# Side-chain replacements in a minibinder against quercetin 2,3-dioxygenase

The starting design was a 65-residue minibinder that laid two helices and a C-terminal loop against quercetin 2,3-dioxygenase from Alphaproteobacteria. None of the binders was made or assayed; all structures and binding effects are predictions.

Target sequence: MKDTKDEIYWQGVSYRTILSSAATGGAMSITDSVSPPRSGPPRHIHANEDEVFVVLSGEIDYWLDGETGRVGPGETLFIPRGKEHTFQVPGDQPCRHLVILTPGGFETFFAEMAEGQFAIPTDMEAINESAQRHGLTFTGPPLEVQ

Starting binder: GLTRLEAKEEINRLLMKQKGLSDRYHNHRKELSDEEIAQIKREFDEAAVEVKKLKDEHGITLFFR

Structure prediction before any mutation:
């Protein structure tokens, strides 16, 4: 089964969907992502998808439903749908990790952000509109670590 | 000056304010006067200016996932 390998960029993060939702009939998707050092999202919830990170290089600090930890190369983080979470890339090195989504579909949010090249904070209306359609809810501040 | 943690908390507050303003506009557009719409836009833009300032001052990189 053939799949698209288009790489997209948004806010300094690269996303390359290596197994699309279309290719799996909606069962899952896999995105290969590189996040810059010291970057990370606000605390948030995915209503519709379970999420797995598989770290390929670098590290991720995470907060998941009140618990903190760190994952490095070869390690995984499972984020059940409906659970509040965030992460950041510690230190001075980027993190490359796979984002596995079951079911697939949320990766379309990344595509919409890149298509619009939406700026934070200038384009928050468009970002929030897309987030709502994709079941993404922001619940708190980005992670801070020592 | 704010700590980096305090800046992240303030950025979150401002982004949530932007969401509230956007929701008010889209959910109540027909009930809003031109003056109210202009005020919503001003407050949205003021919040955006402050978020950008805080991001720049503290070296904060954000994306949503």
């Amino acid at each position: 089964m053939k799949d698209t390998k288009d790489e997209i960029y948004w806010q300094g993060v690269s996303y390359r969907t290596i197994l699309s939702s279309a290719a799996t009939g909606g069962a899952m998707s896999i995105t290969d992502s590189v996040s810059p050092p010291r970057s990370g999202p606000p605390r948030h919830i995915h209503a519709n998808e379970d999420e797995v990170f598989v770290v390929l290089s670098g590290e991720i600090d995470y907060w998941l439903d009140g618990e903190t930890g760190r994952v490095g190369p070869g390690e995984t983080l499972f984020i059940p749908r409906g659970k509040e979470h965030t992460f950041q890339v510690p230190g001075d090195q980027p993190c490359r990790h796979l984002v596995i989504l079951t079911p697939g579909g949320f990766e379309t949010f990344f595509a919409e952000m890149a298509e619009g090249q939406f700026a934070i904070p200038t384009d928050m209306e468009a970002i929030n509109e897309s987030a709502q359609r994709h079941g993404l809810t922001f619940t708190g501040p980005p992670l801070e670590v020592q | 000056g704010l700590t980096r943690l305090e800046a992240k908390e303030e950025i979150n507050r401002l982004l949530m304010k932007q969401k509230g303003l956007s929701d008010r506009y889209h959910n109540h557009r027909k009930e809003l006067s031109d003056e109210e719409i202009a005020q919503i836009k001003r407050e949205f833009d003021e919040a955006a200016v402050e978020v950008k300032k805080l991001k720049d001052e503290h070296g904060i990189t954000l994306f949503f996932r």

The binder's first helix ran from target P141–E144 to M124–N128, and its second rested near target P121. The binder loop, residues 61–65, followed target S39 and G40 and reached among aromatic target residues, including W10, F87 and F109. Each mutant was compared with the reference, the best design up to that point.

## 1. T61I

T61I replaced a loop threonine that touched target S39 and shared a backbone hydrogen bond with G40. Predicted affinity increased, and the mutant became the reference. Isoleucine kept both contacts and also reached target P36, whose ring probably suited a larger nonpolar neighbour.

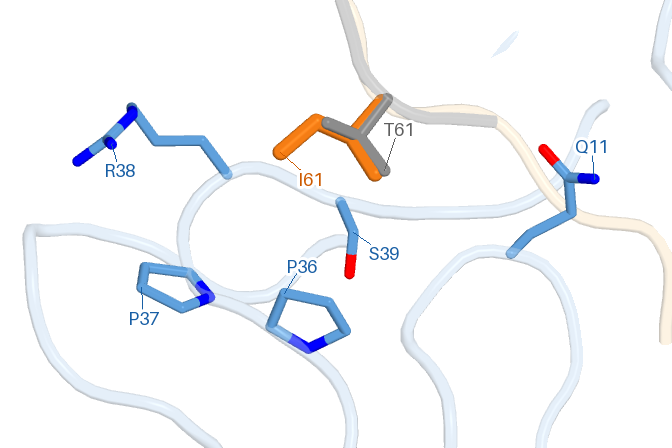
T61I, with the old side chain in gray, the new one in orange and target residues, including P36 and S39, in blue. The close-ups each come from a single predicted structure, whose polar contacts are dashed; the discussion ignores those that don't recur across predictions.

## 2. F63Y

F63Y added a hydroxyl to a loop ring surrounded by target W10, V13, S39–P41 and F87. Predicted binding was improved, and Y63 was retained. Tyrosine preserved the packing, touched target Q11 and hydrogen-bonded to S39, suggesting an aromatic site with a polar edge.

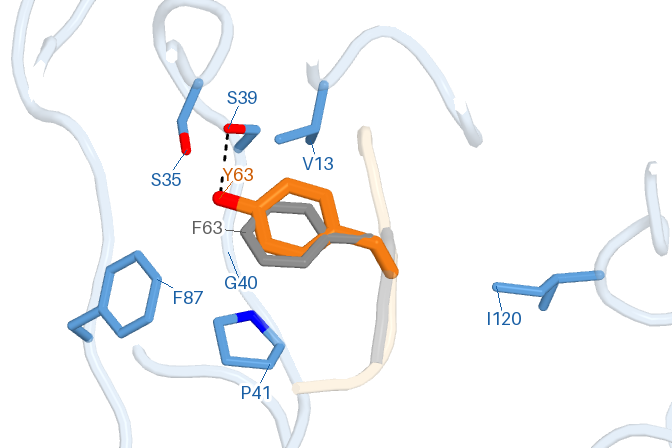
F63Y among target V13, S39, P41 and F87.

## 3. Y63H

Y63H exchanged that tyrosine, with its broad packing and bond to target S39, for histidine. The predicted loss was large, so Y63 stayed. Histidine hydrogen-bonded to target S39 and G40 but no longer met W10, Q11 or P41. Polar bonds apparently could not substitute for a larger, more hydrophobic ring.

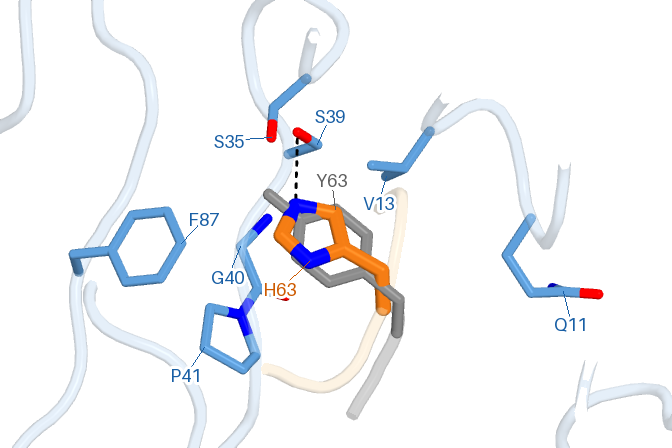
Y63H among target Q11, S39, G40 and P41.

## 4. N12F

N12F replaced a first-helix asparagine lying against target G140 and P141. The mutant was more likely to bind, by the model, and became the reference. Phenylalanine additionally covered target P42, F138 and T139, while binder M16 met F138. Burial of this largely nonpolar patch probably explained the gain.

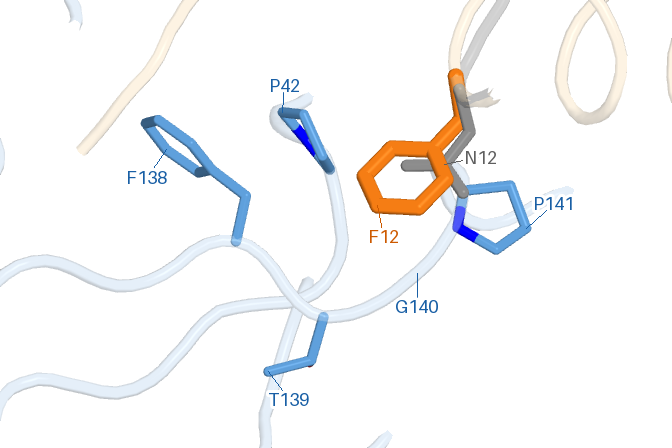
N12F beside target P42 and F138–P141.

## 5. K8V

K8V replaced a first-helix lysine that touched target P142, hydrogen-bonded to the L143 backbone and formed a salt bridge with E144. Predicted affinity decreased sharply, and K8 was kept. Valine retained only the P142 contact, as expected of a short side chain with no amino group to serve either polar partner.

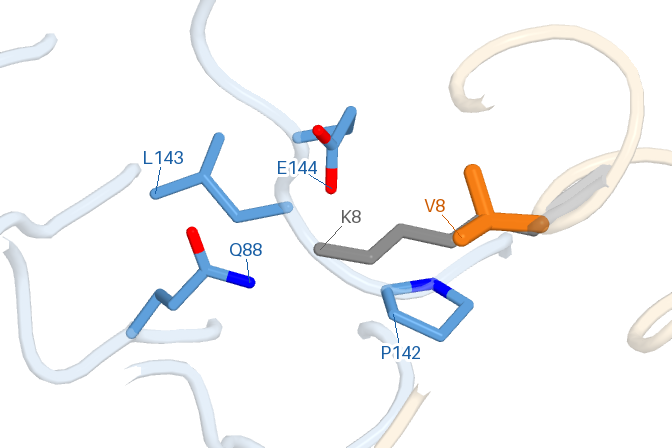
K8V beside target P142, L143 and E144.

## 6. I61G

I61G removed the side chain of the loop residue that met target P36 and S39 and paired with the G40 backbone. Predicted binding was greatly reduced, and the reference stood. Glycine made no lasting target contact, and binder L62 lost target P41 and P142. Reduced packing and added flexibility may have loosened the loop.

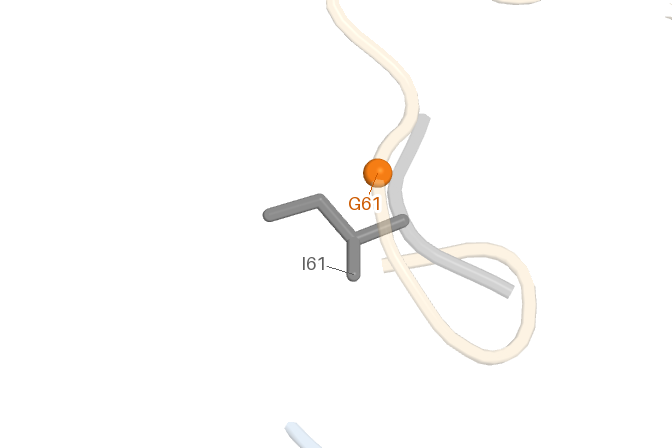
I61G, with the old binder superimposed on the new pose and no target residue near enough to draw.

## 7. I61Y and L62F

I61Y and L62F enlarged adjacent loop residues, the first touching target P36, S39 and G40, the second P41, P42 and P142. A large predicted loss followed, and neither was kept. Y61 bonded to the target Q11 backbone but lost the G40 pairing, while F62 traded target P41 for I120. The rings may have displaced the loop, although their effects could not be separated.

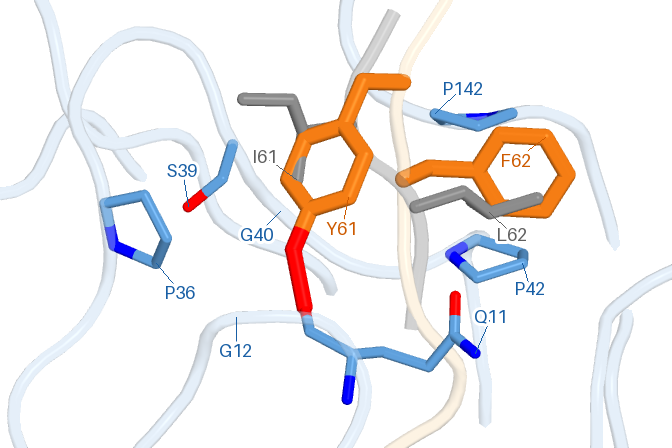
I61Y and L62F near target Q11, P36, G40, P42 and P142.

## 8. F12S

F12S put serine in place of the first-helix ring covering target P42 and F138–P141. Predicted affinity decreased, and F12 remained. Serine touched target P141 and hydrogen-bonded to the G140 backbone, which apparently did not repay the lost nonpolar packing.

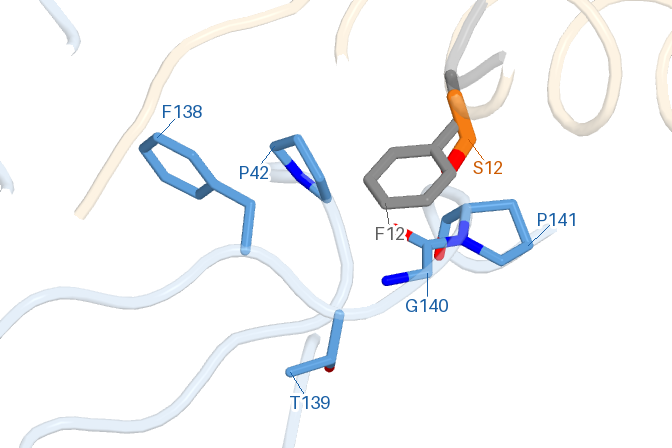
F12S beside target P42, F138, G140 and P141.

## 9. K8T

K8T substituted threonine for the lysine engaging target P142, L143 and E144. By the model, this mutant was much less likely to bind, and it was set aside. Threonine only grazed target P141 and P142. As with valine, missing reach and charge were the likely cause.

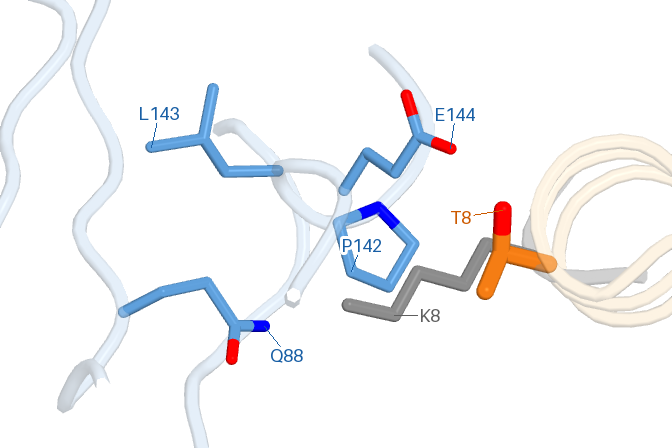
K8T beside target P142, L143 and E144.

## 10. V51I and L62E

V51I enlarged a second-helix residue on target P121, and L62E replaced the loop leucine against target P41, P42 and P142. Predicted binding was strongly reduced, and both were dropped. I51 still met P121, whereas E62 only brushed the target, and binder Q18 lost its bond to the P121 backbone. A carboxylate among prolines was a plausible cause, but V51I may have contributed.

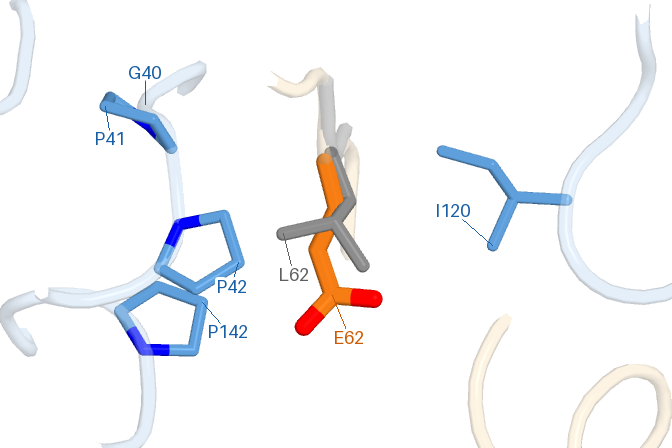
L62E near target P41, P42 and P142.

## 11. K52N and R65Q

K52N changed a second-helix lysine that scarcely reached target P121. R65Q changed the terminal arginine, which hydrogen-bonded to target S33, S35 and H97 and lay against F87 and F110. Together they gave a predicted gain and were carried forward. N52 settled against P121, and binder L15 reached target I120. Q65 lost the arginine's side-chain bonds but kept its packing and its backbone bonds to target H44 and H46. The contacts did not clearly explain the gain or assign it to either replacement.

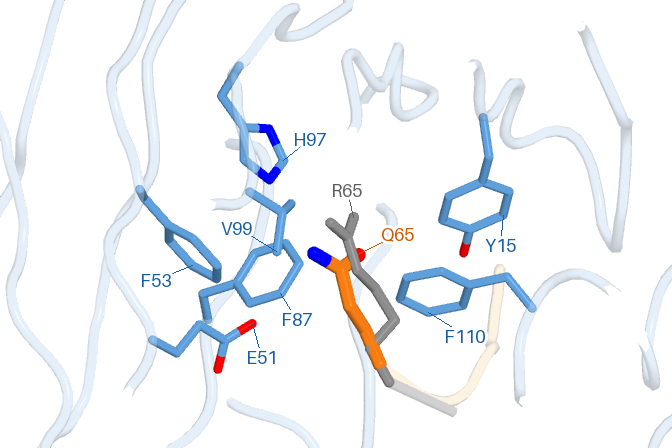
R65Q among target F87, H97 and F110.

## 12. F64I

F64I replaced a loop ring enclosed by target W10, P42, F109, I120, M124, I127 and F138. Predicted binding was essentially unchanged, and F64 stayed. Isoleucine lost target P42, M124 and I127 but gained L136, suggesting that this hydrophobic pocket did not require an aromatic occupant.

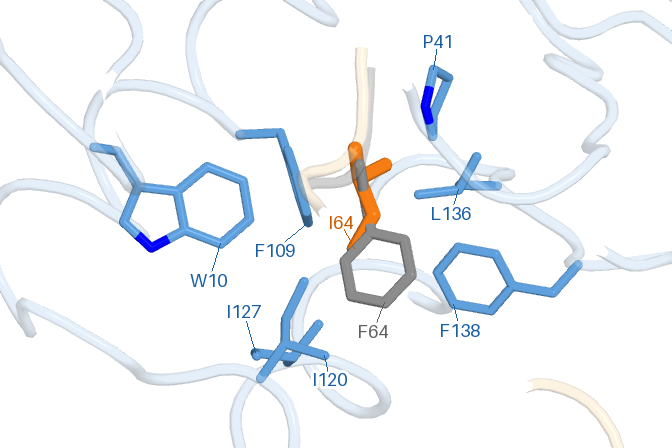
F64I among target W10, F109, I120, L136 and F138.

## 13. L5K

L5K placed lysine where a first-helix leucine touched target E144. Predicted affinity stayed about level, and the reference was kept. Lysine touched E144 without forming a salt bridge, perhaps because binder R4 and K8 already paired with that carboxylate.

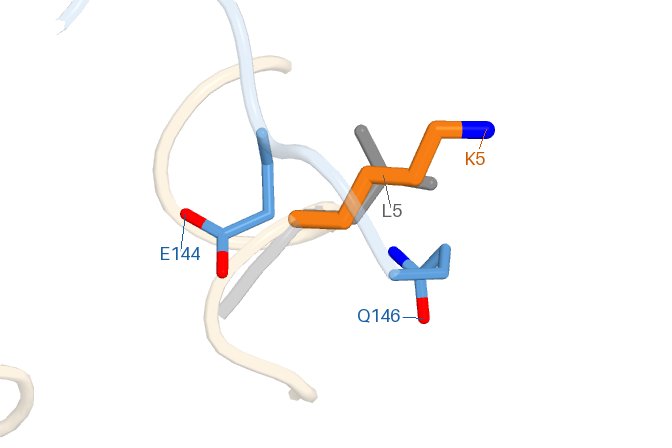
L5K beside target E144 and Q146.

## 14. R4Q and K8Y

R4Q and K8Y replaced the first-helix residues salt-bridged to target E144, of which K8 also engaged P142 and L143. Predicted affinity decreased steeply, and neither was adopted. Q4 touched target V145, while Y8 lay along target P142–E144 and hydrogen-bonded to Q88. Loss of the salt bridges and the L143 bond probably outweighed these contacts, though the share of each replacement was unresolved.

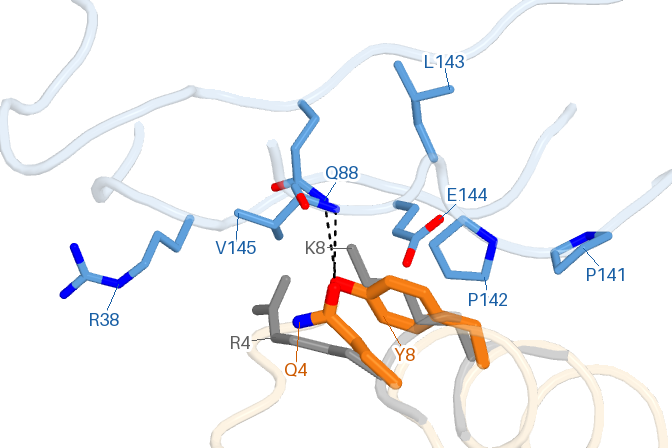
R4Q and K8Y near target Q88 and P142–V145.

## 15. E9D

E9D shortened a first-helix glutamate resting on target P141. The mutant was about as likely to bind, by the model, and E9 remained. Aspartate hardly reached P141, implying that this contact contributed little.

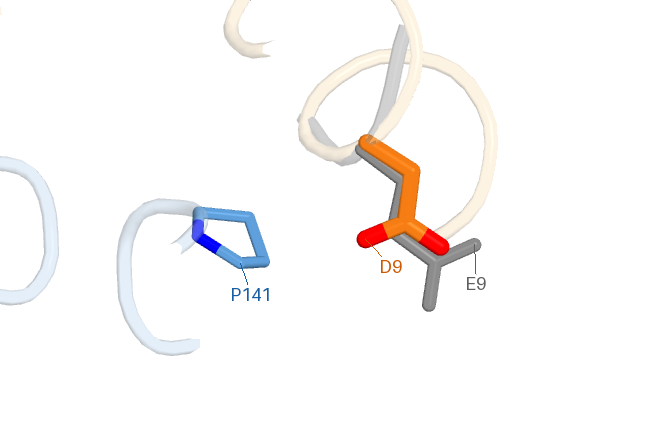
E9D beside target P141.

## 16. A48T

A48T enlarged a second-helix alanine facing target P121. Predicted binding was reduced, and alanine was kept. Threonine still touched P121, but binder L15 lost target I120, and binder Q18 lost target M124 and its bond to the P121 backbone. The branched side chain may have pushed this target segment away.

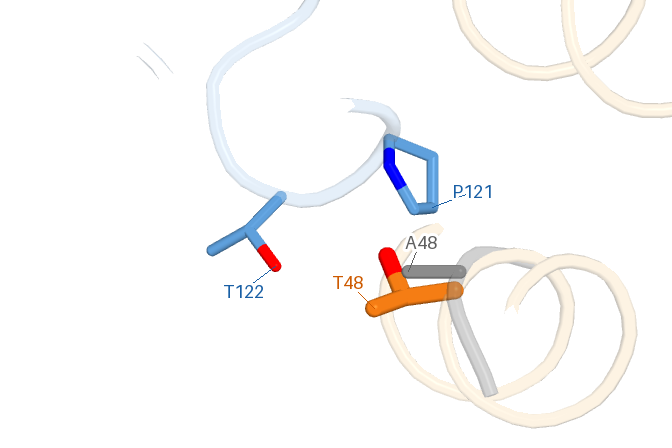
A48T beside target P121 and T122.

## 17. L5H and F12H

L5H and F12H replaced the first-helix leucine on target E144 and the phenylalanine over target P42 and F138–P141. The pair brought a large predicted loss and was discarded. H5 still touched E144; H12 bonded to the G140 backbone but left P42, F138 and T139 uncovered. The resemblance to F12S pointed to position 12, without excluding an effect of L5H.

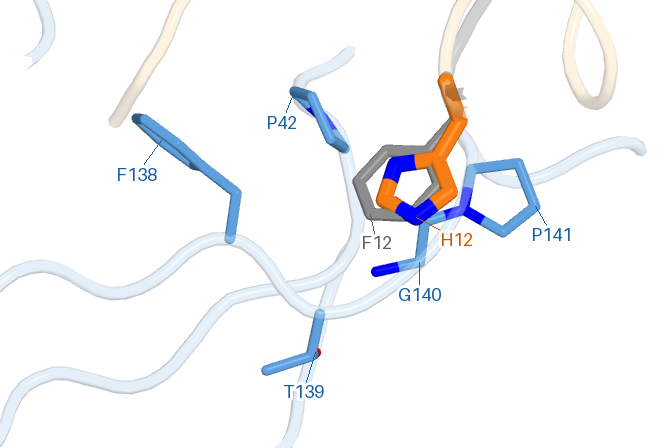
F12H beside target P42, F138, G140 and P141.

## 18. K19Y

K19Y replaced a first-helix lysine lying against target N128. Predicted affinity decreased greatly, and K19 stayed. Tyrosine kept that contact, so local packing did not explain the result. Farther away, binder K8 and E9 lost contacts with target P141–L143, while the binder loop gained others with target Q11 and V13, possibly reflecting a shifted pose.

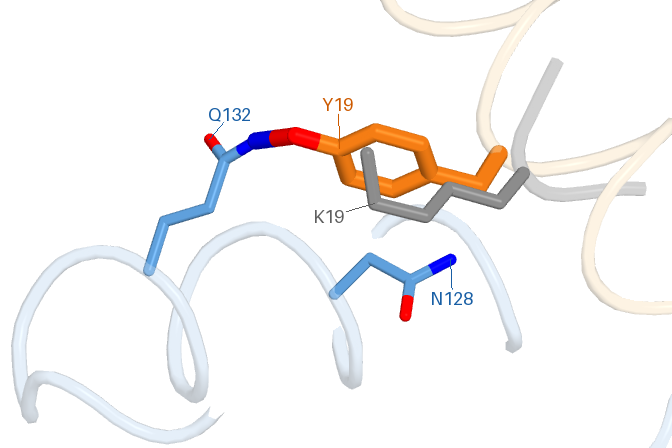
K19Y beside target N128 and Q132.

## Final design and preferences of the target

The best design was mutant 11, carrying N12F, K52N, T61I, F63Y and R65Q. Its predicted binding was greatly improved over the start, and its interface was modelled with confidence.

Final binder: GLTRLEAKEEIFRLLMKQKGLSDRYHNHRKELSDEEIAQIKREFDEAAVEVNKLKDEHGIILYFQ

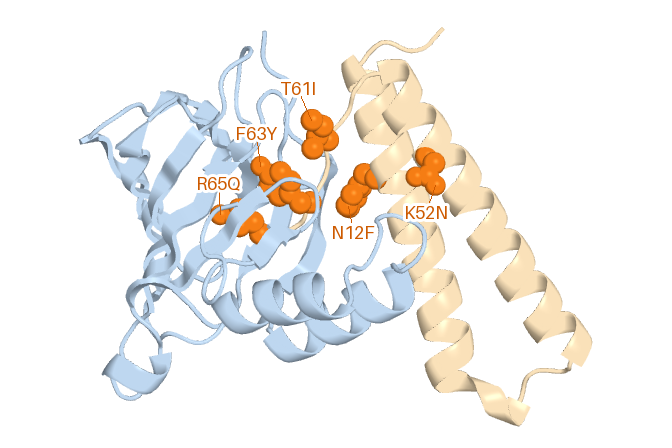
The final complex, with the target in pale blue, the binder in pale orange and side chains differing from the start as orange spheres.

In the binder loop, the predictions favored isoleucine at 61 with its backbone paired to target G40, leucine at 62 against the target prolines, and tyrosine at 63 for both packing and a hydrogen bond. Position 64 accepted either hydrophobic residue tried, phenylalanine or isoleucine. Q65 was favored together with helical N52, though neither was examined alone.

On the binder helices, the predictions favored a long, positive side chain at 8 for target L143 and E144, a nonpolar ring at 12, a small residue at 48, and lysine over tyrosine at 19. Positions 5 and 9 tolerated the single replacements tried. By the model, the changes to avoid were loss of lysine at 8, small polar residues at 12, threonine at 48, glycine at 61 and histidine at 63. Paired replacements also argued, less directly, against a negative charge at 62 and against aromatic rings at both 61 and 62.